# A helical minibinder against a Rhodospirillales DUF3303 protein

The starting design is an 80-residue minibinder that lays its helices 2 and 3 against a DUF3303 domain-containing protein from Rhodospirillales. All structures and outcomes here come from computational prediction, and none has been tested experimentally.

Target sequence: MKNYIATHSFFSEKLKADCFEAIGSMSEGEIASSMTGERAICQMTWHDGGIGMEMVCWWKAESPDAIIDQLGDMNSFFTTESKELDQTIDFNAMRG

Starting binder: SPLSEEELIELFVAAARGDQDALGELGLSLYRRKRAKHGSRAAHDVWKDVHEKIEEAAEGAGPEEIRRIAEEVIREVLAQ

Predicted complex (target, then binder):
């Protein structure tokens, strides 16, 4: 599995609202399961509470296509562009 | 069940005229149809392209031209 930063860009304000409503109707366990597959596992999602048109996610995945596959029907709400990042600096681990 | 060609054309026209529920229904329907046939990457790219054409139609076309564009785009997508 490789590390990816994926940027999700919503198609419209309404589809953004629909996406957050769909997620809001799910339990935490359901959300986690939907973002966990054999080929792609979302580690974190960052968003601004719905103000902007983007969300940024950290994925561990086999490929960008594996991320698209794991997202499923969510691909109707936004496009996804992924960039592989092969180096990590963990400043919390550096802080004693 | 899958939407007919005419239903998809009608959703495109409505979406281009600002109907956001039509936009959402069209996107989900096209994504699912293309995923089943060609996989997730292809479906993602098709819906992205269709959405761009909806925005282009919305910017400058009158009602008759919007319908003509919708027919062309939807028929091409269904032919793939």
């Amino acid at each position: 599995m490789k590390n990816y930063i994926a940027t999700h860009s919503f198609f419209s304000e309404k589809l953004k609202a629909d996406c957050f409503e769909a997620i809001g109707s799910m339990s935490e366990g359901e959300i986690a399961s939907s973002m966990t597959g054999e080929r792609a596992i979302c580690q974190m999602t960052w968003h601004d509470g719905g103000i902007g048109m983007e969300m940024v996610c950290w994925w561990k995945a086999e490929s960008p296509d594996a991320i698209i596959d794991q997202l499923g029907d969510m691909n109707s709400f936004f496009t996804t562009e992924s960039k592989e990042l092969d180096q990590t600096i963990d400043f919390n681990a550096m802080r004693g | 069940s899958p939407l007919s060609e005419e239903e998809l054309i009608e959703l495109f026209v409505a979406a281009a005229r600002g109907d956001q529920d039509a936009l959402g229904e069209l996107g989900l329907s096209l994504y699912r149809r293309k995923r089943a046939k060609h996989g997730s990457r292809a479906a993602h790219d098709v819906w992205k392209d269709v959405h761009e054409k909806i925005e282009e139609a919305a910017e400058g076309a009158g009602p008759e031209e919007i319908r003509r564009i919708a027919e062309e785009v939807i028929r091409e997508v269904l032919a793939q």

On binder helix 2, Q20, D21 and L23 meet the target's S12, K14 and L15. Further along, L28, Y31, R32 and R35 gather around the target's D73, with both arginines forming salt bridges to it.

On helix 3, S40 hydrogen-bonds to the target's D69, while R41 and K48 pair with its D65 and E81. H44, W47 and H51 hydrogen-bond to the target's backbone at T80, S76 and F11, respectively.

Each trial makes swaps in the template, the best design so far, and is compared with it.

## Helix 2 and its surroundings

Trial 1 is L23->V + L28->A. L23 rests on the target's L15, and L28 on its D73 and S76. Predicted binding is greatly reduced, and the starting design remains the template. The binder can no longer be placed with confidence. Shortening both leucines probably removes needed packing, though their effects cannot be separated.

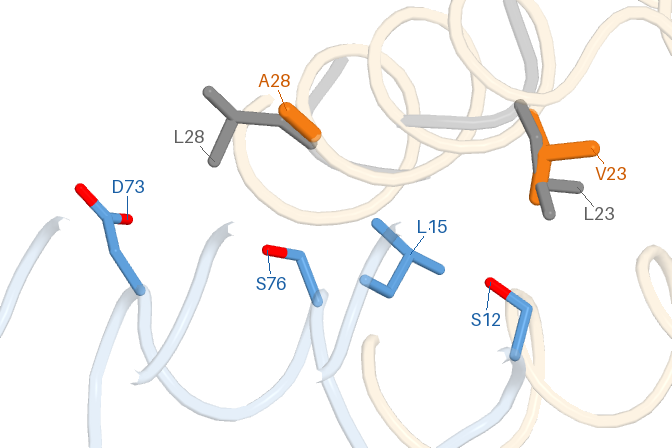
L23->V + L28->A near the target's L15, D73 and S76, with old side chains in gray, new ones in orange and target residues in blue. Here and below, any dashes link polar atoms that lie close in one sampled model; a bond that most other predictions lack is treated as absent in the text.

Trial 2 makes L28->R + W47->V. L28 lies against the target's D73 and S76, while W47 covers its F11 and S76 and hydrogen-bonds to the S76 backbone. The modelled interface deteriorates, so neither swap is kept. Again no reliable binding arrangement emerges. Valine lacks tryptophan's broad ring and NH donor, and arginine may fit the leucine's place poorly despite the nearby aspartate.

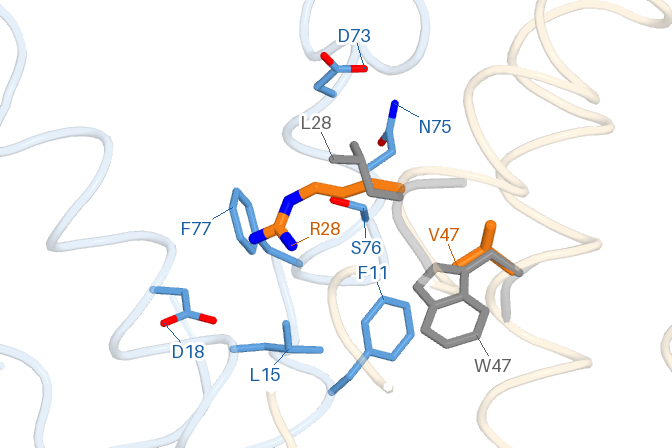
L28->R + W47->V with the target's F11, D73 and S76.

In trial 3, D21->T + L23->R replaces the salt-bridge partner of the target's K14 and the leucine on its L15. Predicted binding is reduced and the pair is dropped. R23 still reaches L15, but T21 only grazes K14. The lost charge pair could be responsible, as could a charged group beside the target's leucine.

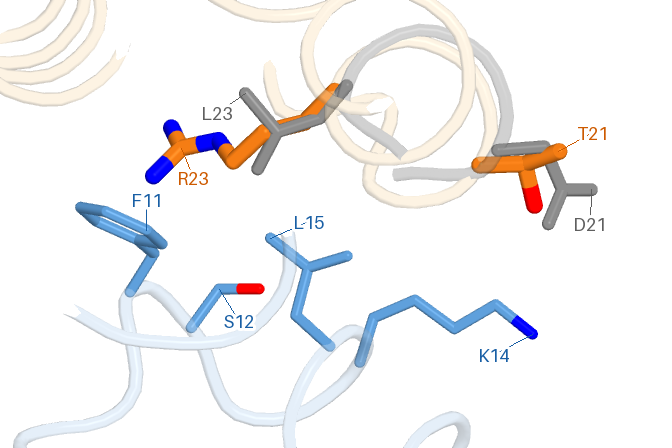
D21->T + L23->R beside the target's K14 and L15.

Trial 4, R33->E + K34->V, changes two helix 2 residues that have no stable contact with the target. Predicted binding is greatly improved, and this becomes the template. The new residues make no stable contact either, so the interface offers no direct explanation. Thinning the run of positive charges from R32 to R35 may help the helix hold its shape.

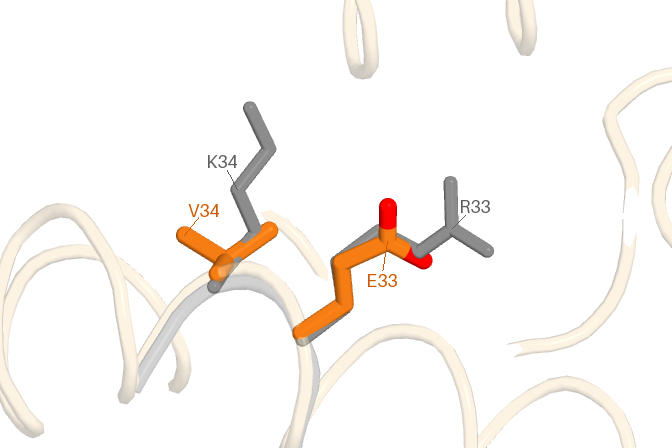
R33->E + K34->V, with no target residue near enough to show.

Trial 5 combines E6->S + G39->S, in helix 1 and in the loop leading to helix 3. Neither original residue engages the target. The modelled interface improves, and both swaps are carried forward. The serines also stay clear of the target, leaving the gain unexplained by contacts.

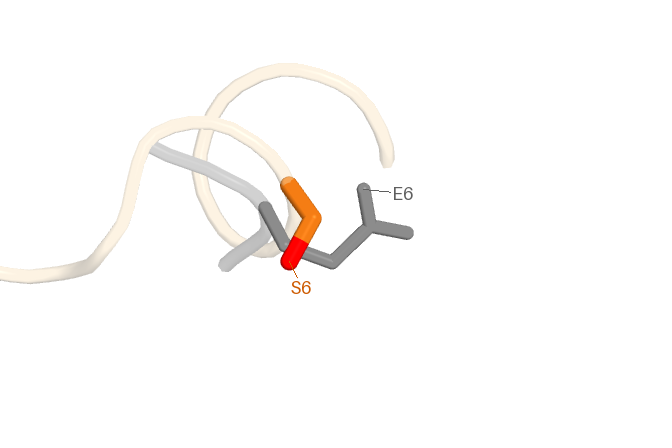
E6->S, with no target residue close enough to draw.

## The acidic patch from D65 to D73

Trial 6 is the single swap L28->E, at the leucine lying on the target's D73 and S76. Predicted binding is sharply reduced, and the template keeps its leucine. E28 loses D73 and only brushes S76. The likely cause is that a nonpolar packing surface gives way to a negative charge, which the aspartate would repel.

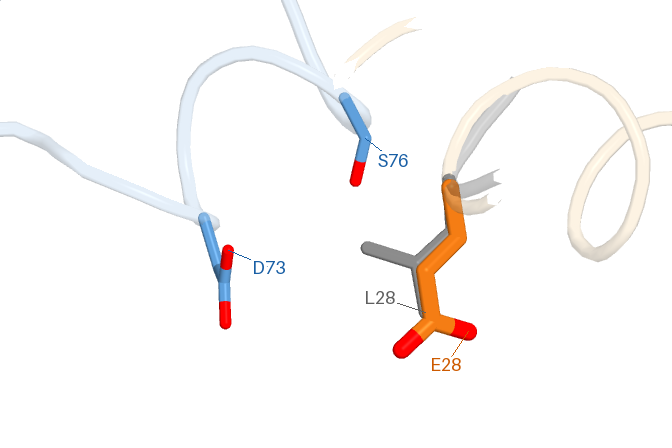
L28->E next to the target's D73 and S76.

Trial 7 tests R35->L + S40->T. R35 starts out paired with the target's D73, while S40 sits on its I68 and D69 and hydrogen-bonds to D69. The modelled interface deteriorates badly and the swaps are discarded. The binder's position becomes uncertain. Leucine cannot form the salt bridge, and branched threonine may crowd the target, but either could account for the loss.

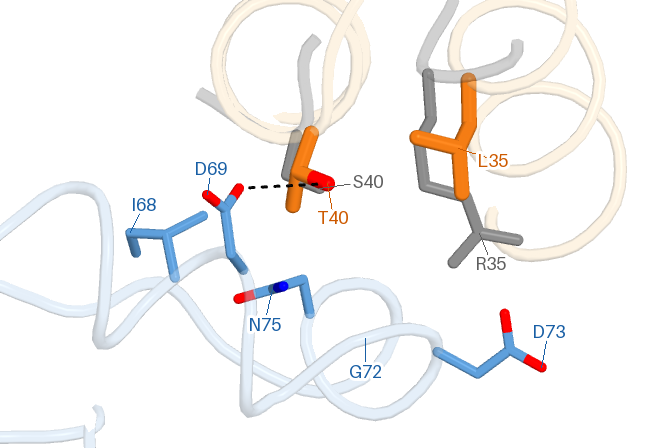
R35->L + S40->T near the target's I68, D69 and D73.

## Helix 3 and the contacts around F11

Trial 8 makes E55->M, at a helix 3 position with no lasting target contact. Predicted binding is improved, and M55 joins the template. It forms no lasting contact of its own. Removing a negative charge could suit this acidic target, or methionine could steady the helix, but the contacts show neither.

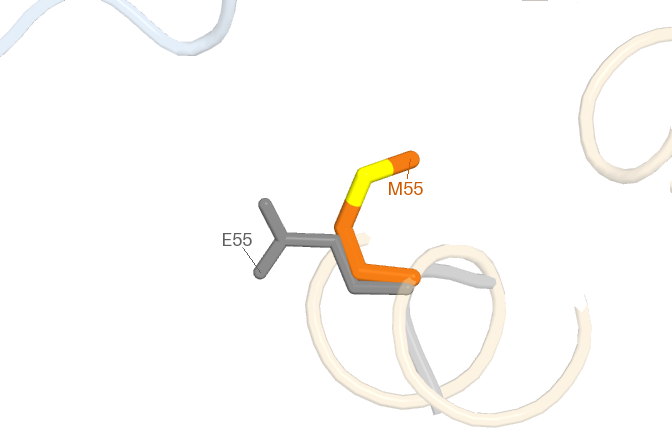
E55->M, with no target residue in drawing range.

In trial 9, L23->Q alters the residue resting on the target's L15. The modelled interface deteriorates, so L23 stays. Q23 keeps the L15 contact and adds a hydrogen bond to the target's S12, while binder H51 loses its bond to the F11 backbone. Leucine probably matches the nonpolar L15 better, and an extra hydrogen bond need not repay the cost of partly burying an amide.

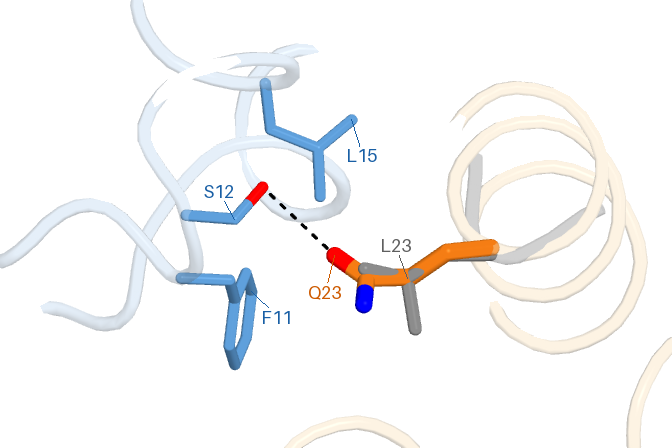
L23->Q with the target's F11, S12 and L15.

Trial 10, H44->T + H51->F, replaces two histidines. H44 contacts the target's I68 and T79 and bonds to its T80 backbone, while H51 touches F11 and bonds to its backbone. Predicted binding is reduced by a wide margin, and the template stands. T44 scarcely reaches the target's I68 and N75, and F51 touches F11 without a hydrogen bond. Binder R41 also stops packing on D65, and K48 loses its salt bridge to E81. These losses suggest that helix 3 is seated less well along its length.

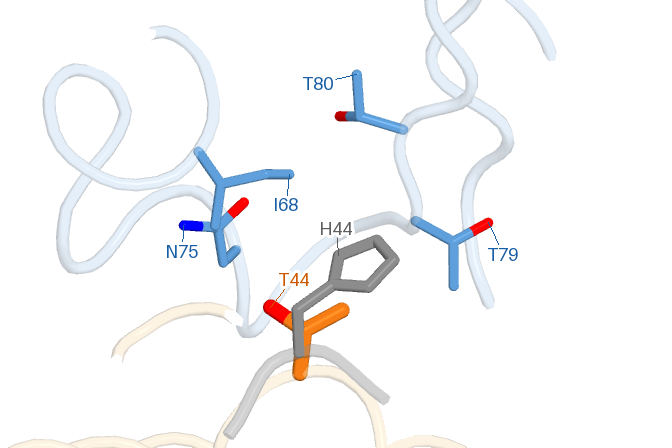
H44->T among the target's I68, N75, T79 and T80.

## Both contact helices and the supporting scaffold

Trial 11 pairs L28->M + R41->Q. L28 contacts the target's D73 and S76, and R41 lies along its D65 in a salt bridge. The modelled interface deteriorates markedly, and neither swap is retained. M28 preserves both contacts, whereas Q41 makes only glancing contact with D65 and I68. The missing salt bridge is the more visible cause, although methionine may contribute.

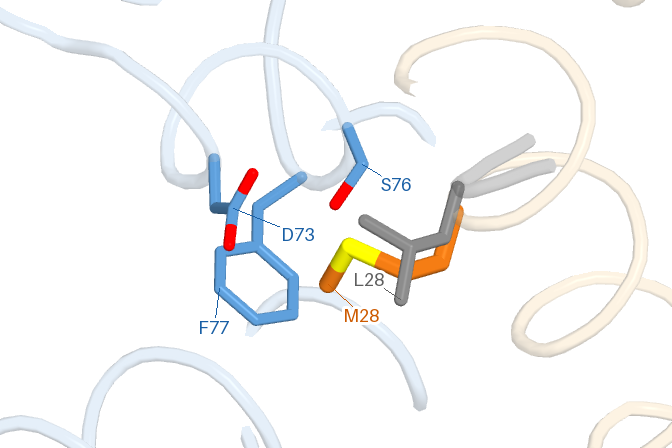
L28->M against the target's D73, S76 and F77.

Trial 12 is E64->A, on helix 4 and outside the interface. Predicted binding is essentially unchanged, and the template keeps E64. Alanine is likewise out of contact, so this side chain seems to matter little.

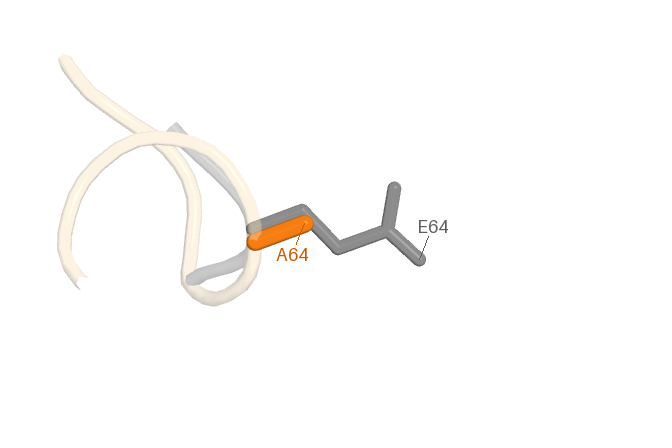
E64->A, with no target residue nearby to draw.

Trial 13 makes S6->R + I69->V in binder helices 1 and 4, where neither residue holds onto the target. With predicted binding about unchanged, the pair is not adopted. R6 and V69 add no steady contacts, consistent with tolerant positions away from the interface.

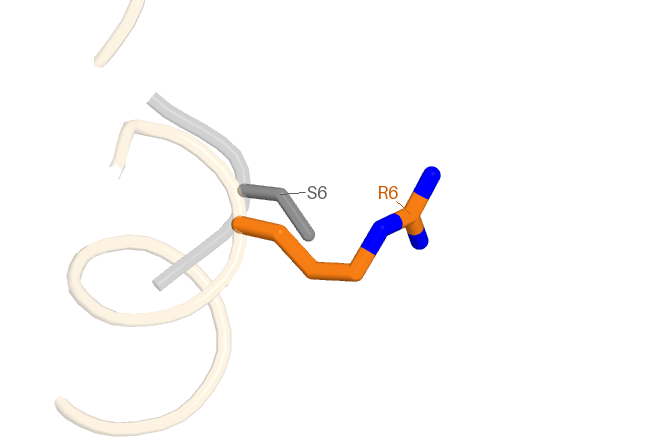
S6->R, with no target residue close enough to appear.

In trial 14, D21->G + L28->F changes the partner of the target's K14 and the leucine on its D73 and S76. Predicted binding is strongly reduced, so both are rejected. G21 loses K14, and F28 touches D73 but not S76. The ring may fit poorly, while glycine removes a salt bridge and may loosen the helix.

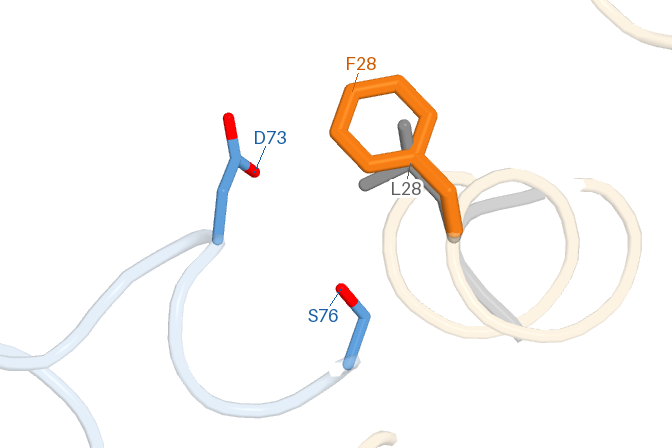
L28->F beside the target's D73 and S76.

Trial 15 is L23->Q + K48->T. L23 sits on the target's L15, while K48 lies on its T79 and pairs with E81. The modelled interface deteriorates severely and the template is kept. Q23 again contacts L15 and bonds to S12. T48 touches the target's F11 and T79 but cannot pair with E81, and binder R41 gains contact with I68. Since L23->Q alone costs less, losing the long, charged lysine probably adds to the damage.

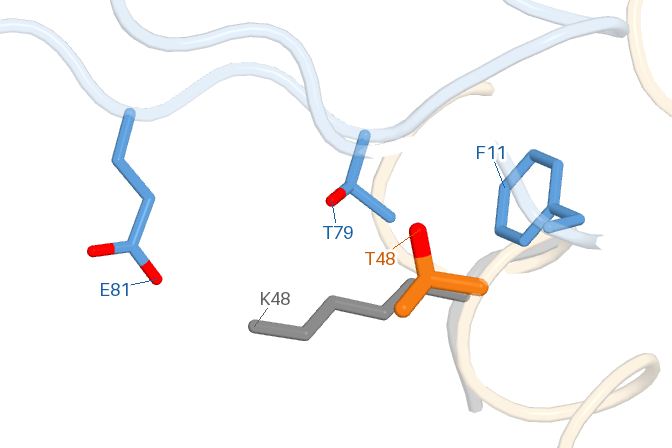
K48->T with the target's F11, T79 and E81.

## The start of helix 3, facing D69

Trial 16 makes S40->G + V46->A. S40 touches the target's I68 and D69 and hydrogen-bonds to D69, while V46 has no persistent target contact. Predicted binding is improved, and both swaps enter the template. G40 bonds to D69 through its backbone, A46 stays out of contact, and binder H51 loses its hydrogen bond to F11. Glycine may let the start of the helix settle against the aspartate, and alanine favors helices more than valine does. Either could supply the gain.

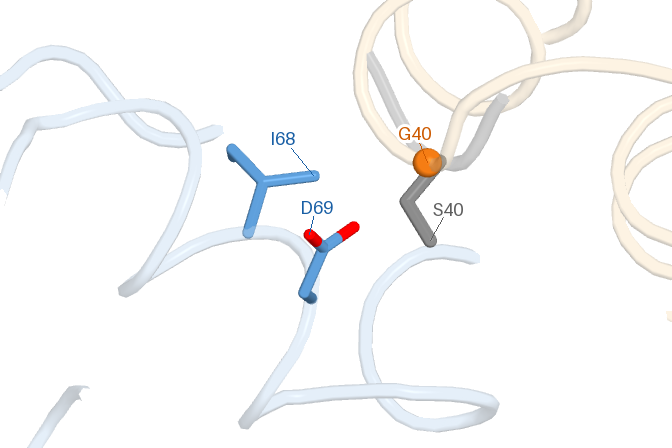
S40->G facing the target's I68 and D69.

Trial 17 tests G40->S + H51->F, where G40 bonds to the target's D69 through its backbone and H51 rests on F11. Predicted binding is greatly reduced, and the template stays. S40 recovers its earlier contacts, F51 still touches F11, and binder R35 regains a salt bridge to D73 that had lapsed. The contacts do not explain the drop. H51->F appears in two large losses, which casts suspicion on it, but it is never tried alone.

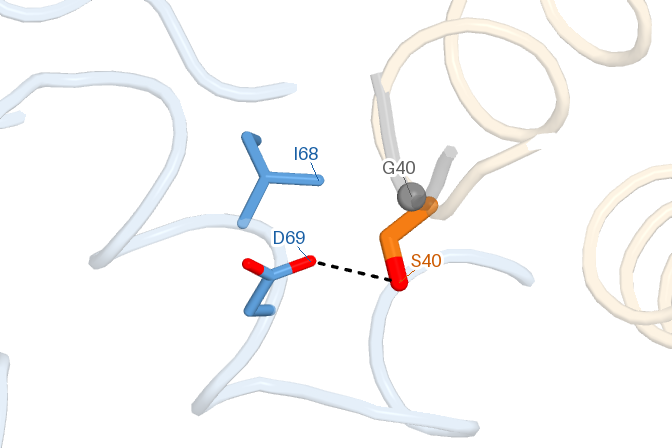
G40->S next to the target's I68 and D69.

## The resulting design and the surface it binds

The best design comes from trial 16 and carries E6->S + R33->E + K34->V + G39->S + S40->G + V46->A + E55->M. Its predicted binding is greatly improved over the start, and its interface is modelled with confidence.

Final binder: SPLSESELIELFVAAARGDQDALGELGLSLYREVRAKHSGRAAHDAWKDVHEKIMEAAEGAGPEEIRRIAEEVIREVLAQ

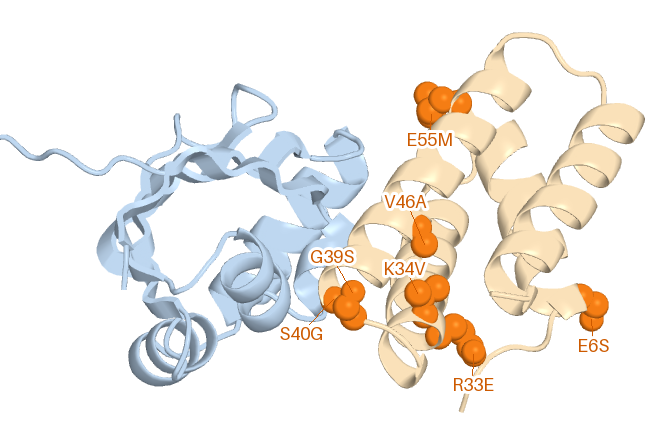
The whole final complex, with the target in pale blue, the binder in pale orange and side chains that differ from the start as orange spheres.

The predictions favor keeping the original contact face largely intact and refining the residues around it. Of the retained swaps, only S40->G touches the target.

On helix 2, they favor leucine at 23 against the target's L15 and at 28 against D73 and S76. Polar swaps at these positions lower predicted binding even when made alone. An acidic residue at 21 suits the target's K14, though that evidence comes from paired swaps. Q20, Y31 and R32 keep their bonds to the target's S12, N75 and D73, but are never varied.

On helix 3, the favored design has glycine at 40 facing the target's D69, a positive charge at 41 for D65, and lysine at 48 along T79. H44 and W47 supply rings that both pack and hydrogen-bond to the target's backbone, and H51 rests on F11. These preferences also rest on combined swaps. The R35 and K48 salt bridges are absent from the final model, so neither appears indispensable.

The predictions argue against a negative charge beside the target's D73, against shrinking the large contact side chains, and against giving up nonpolar packing for an extra hydrogen bond.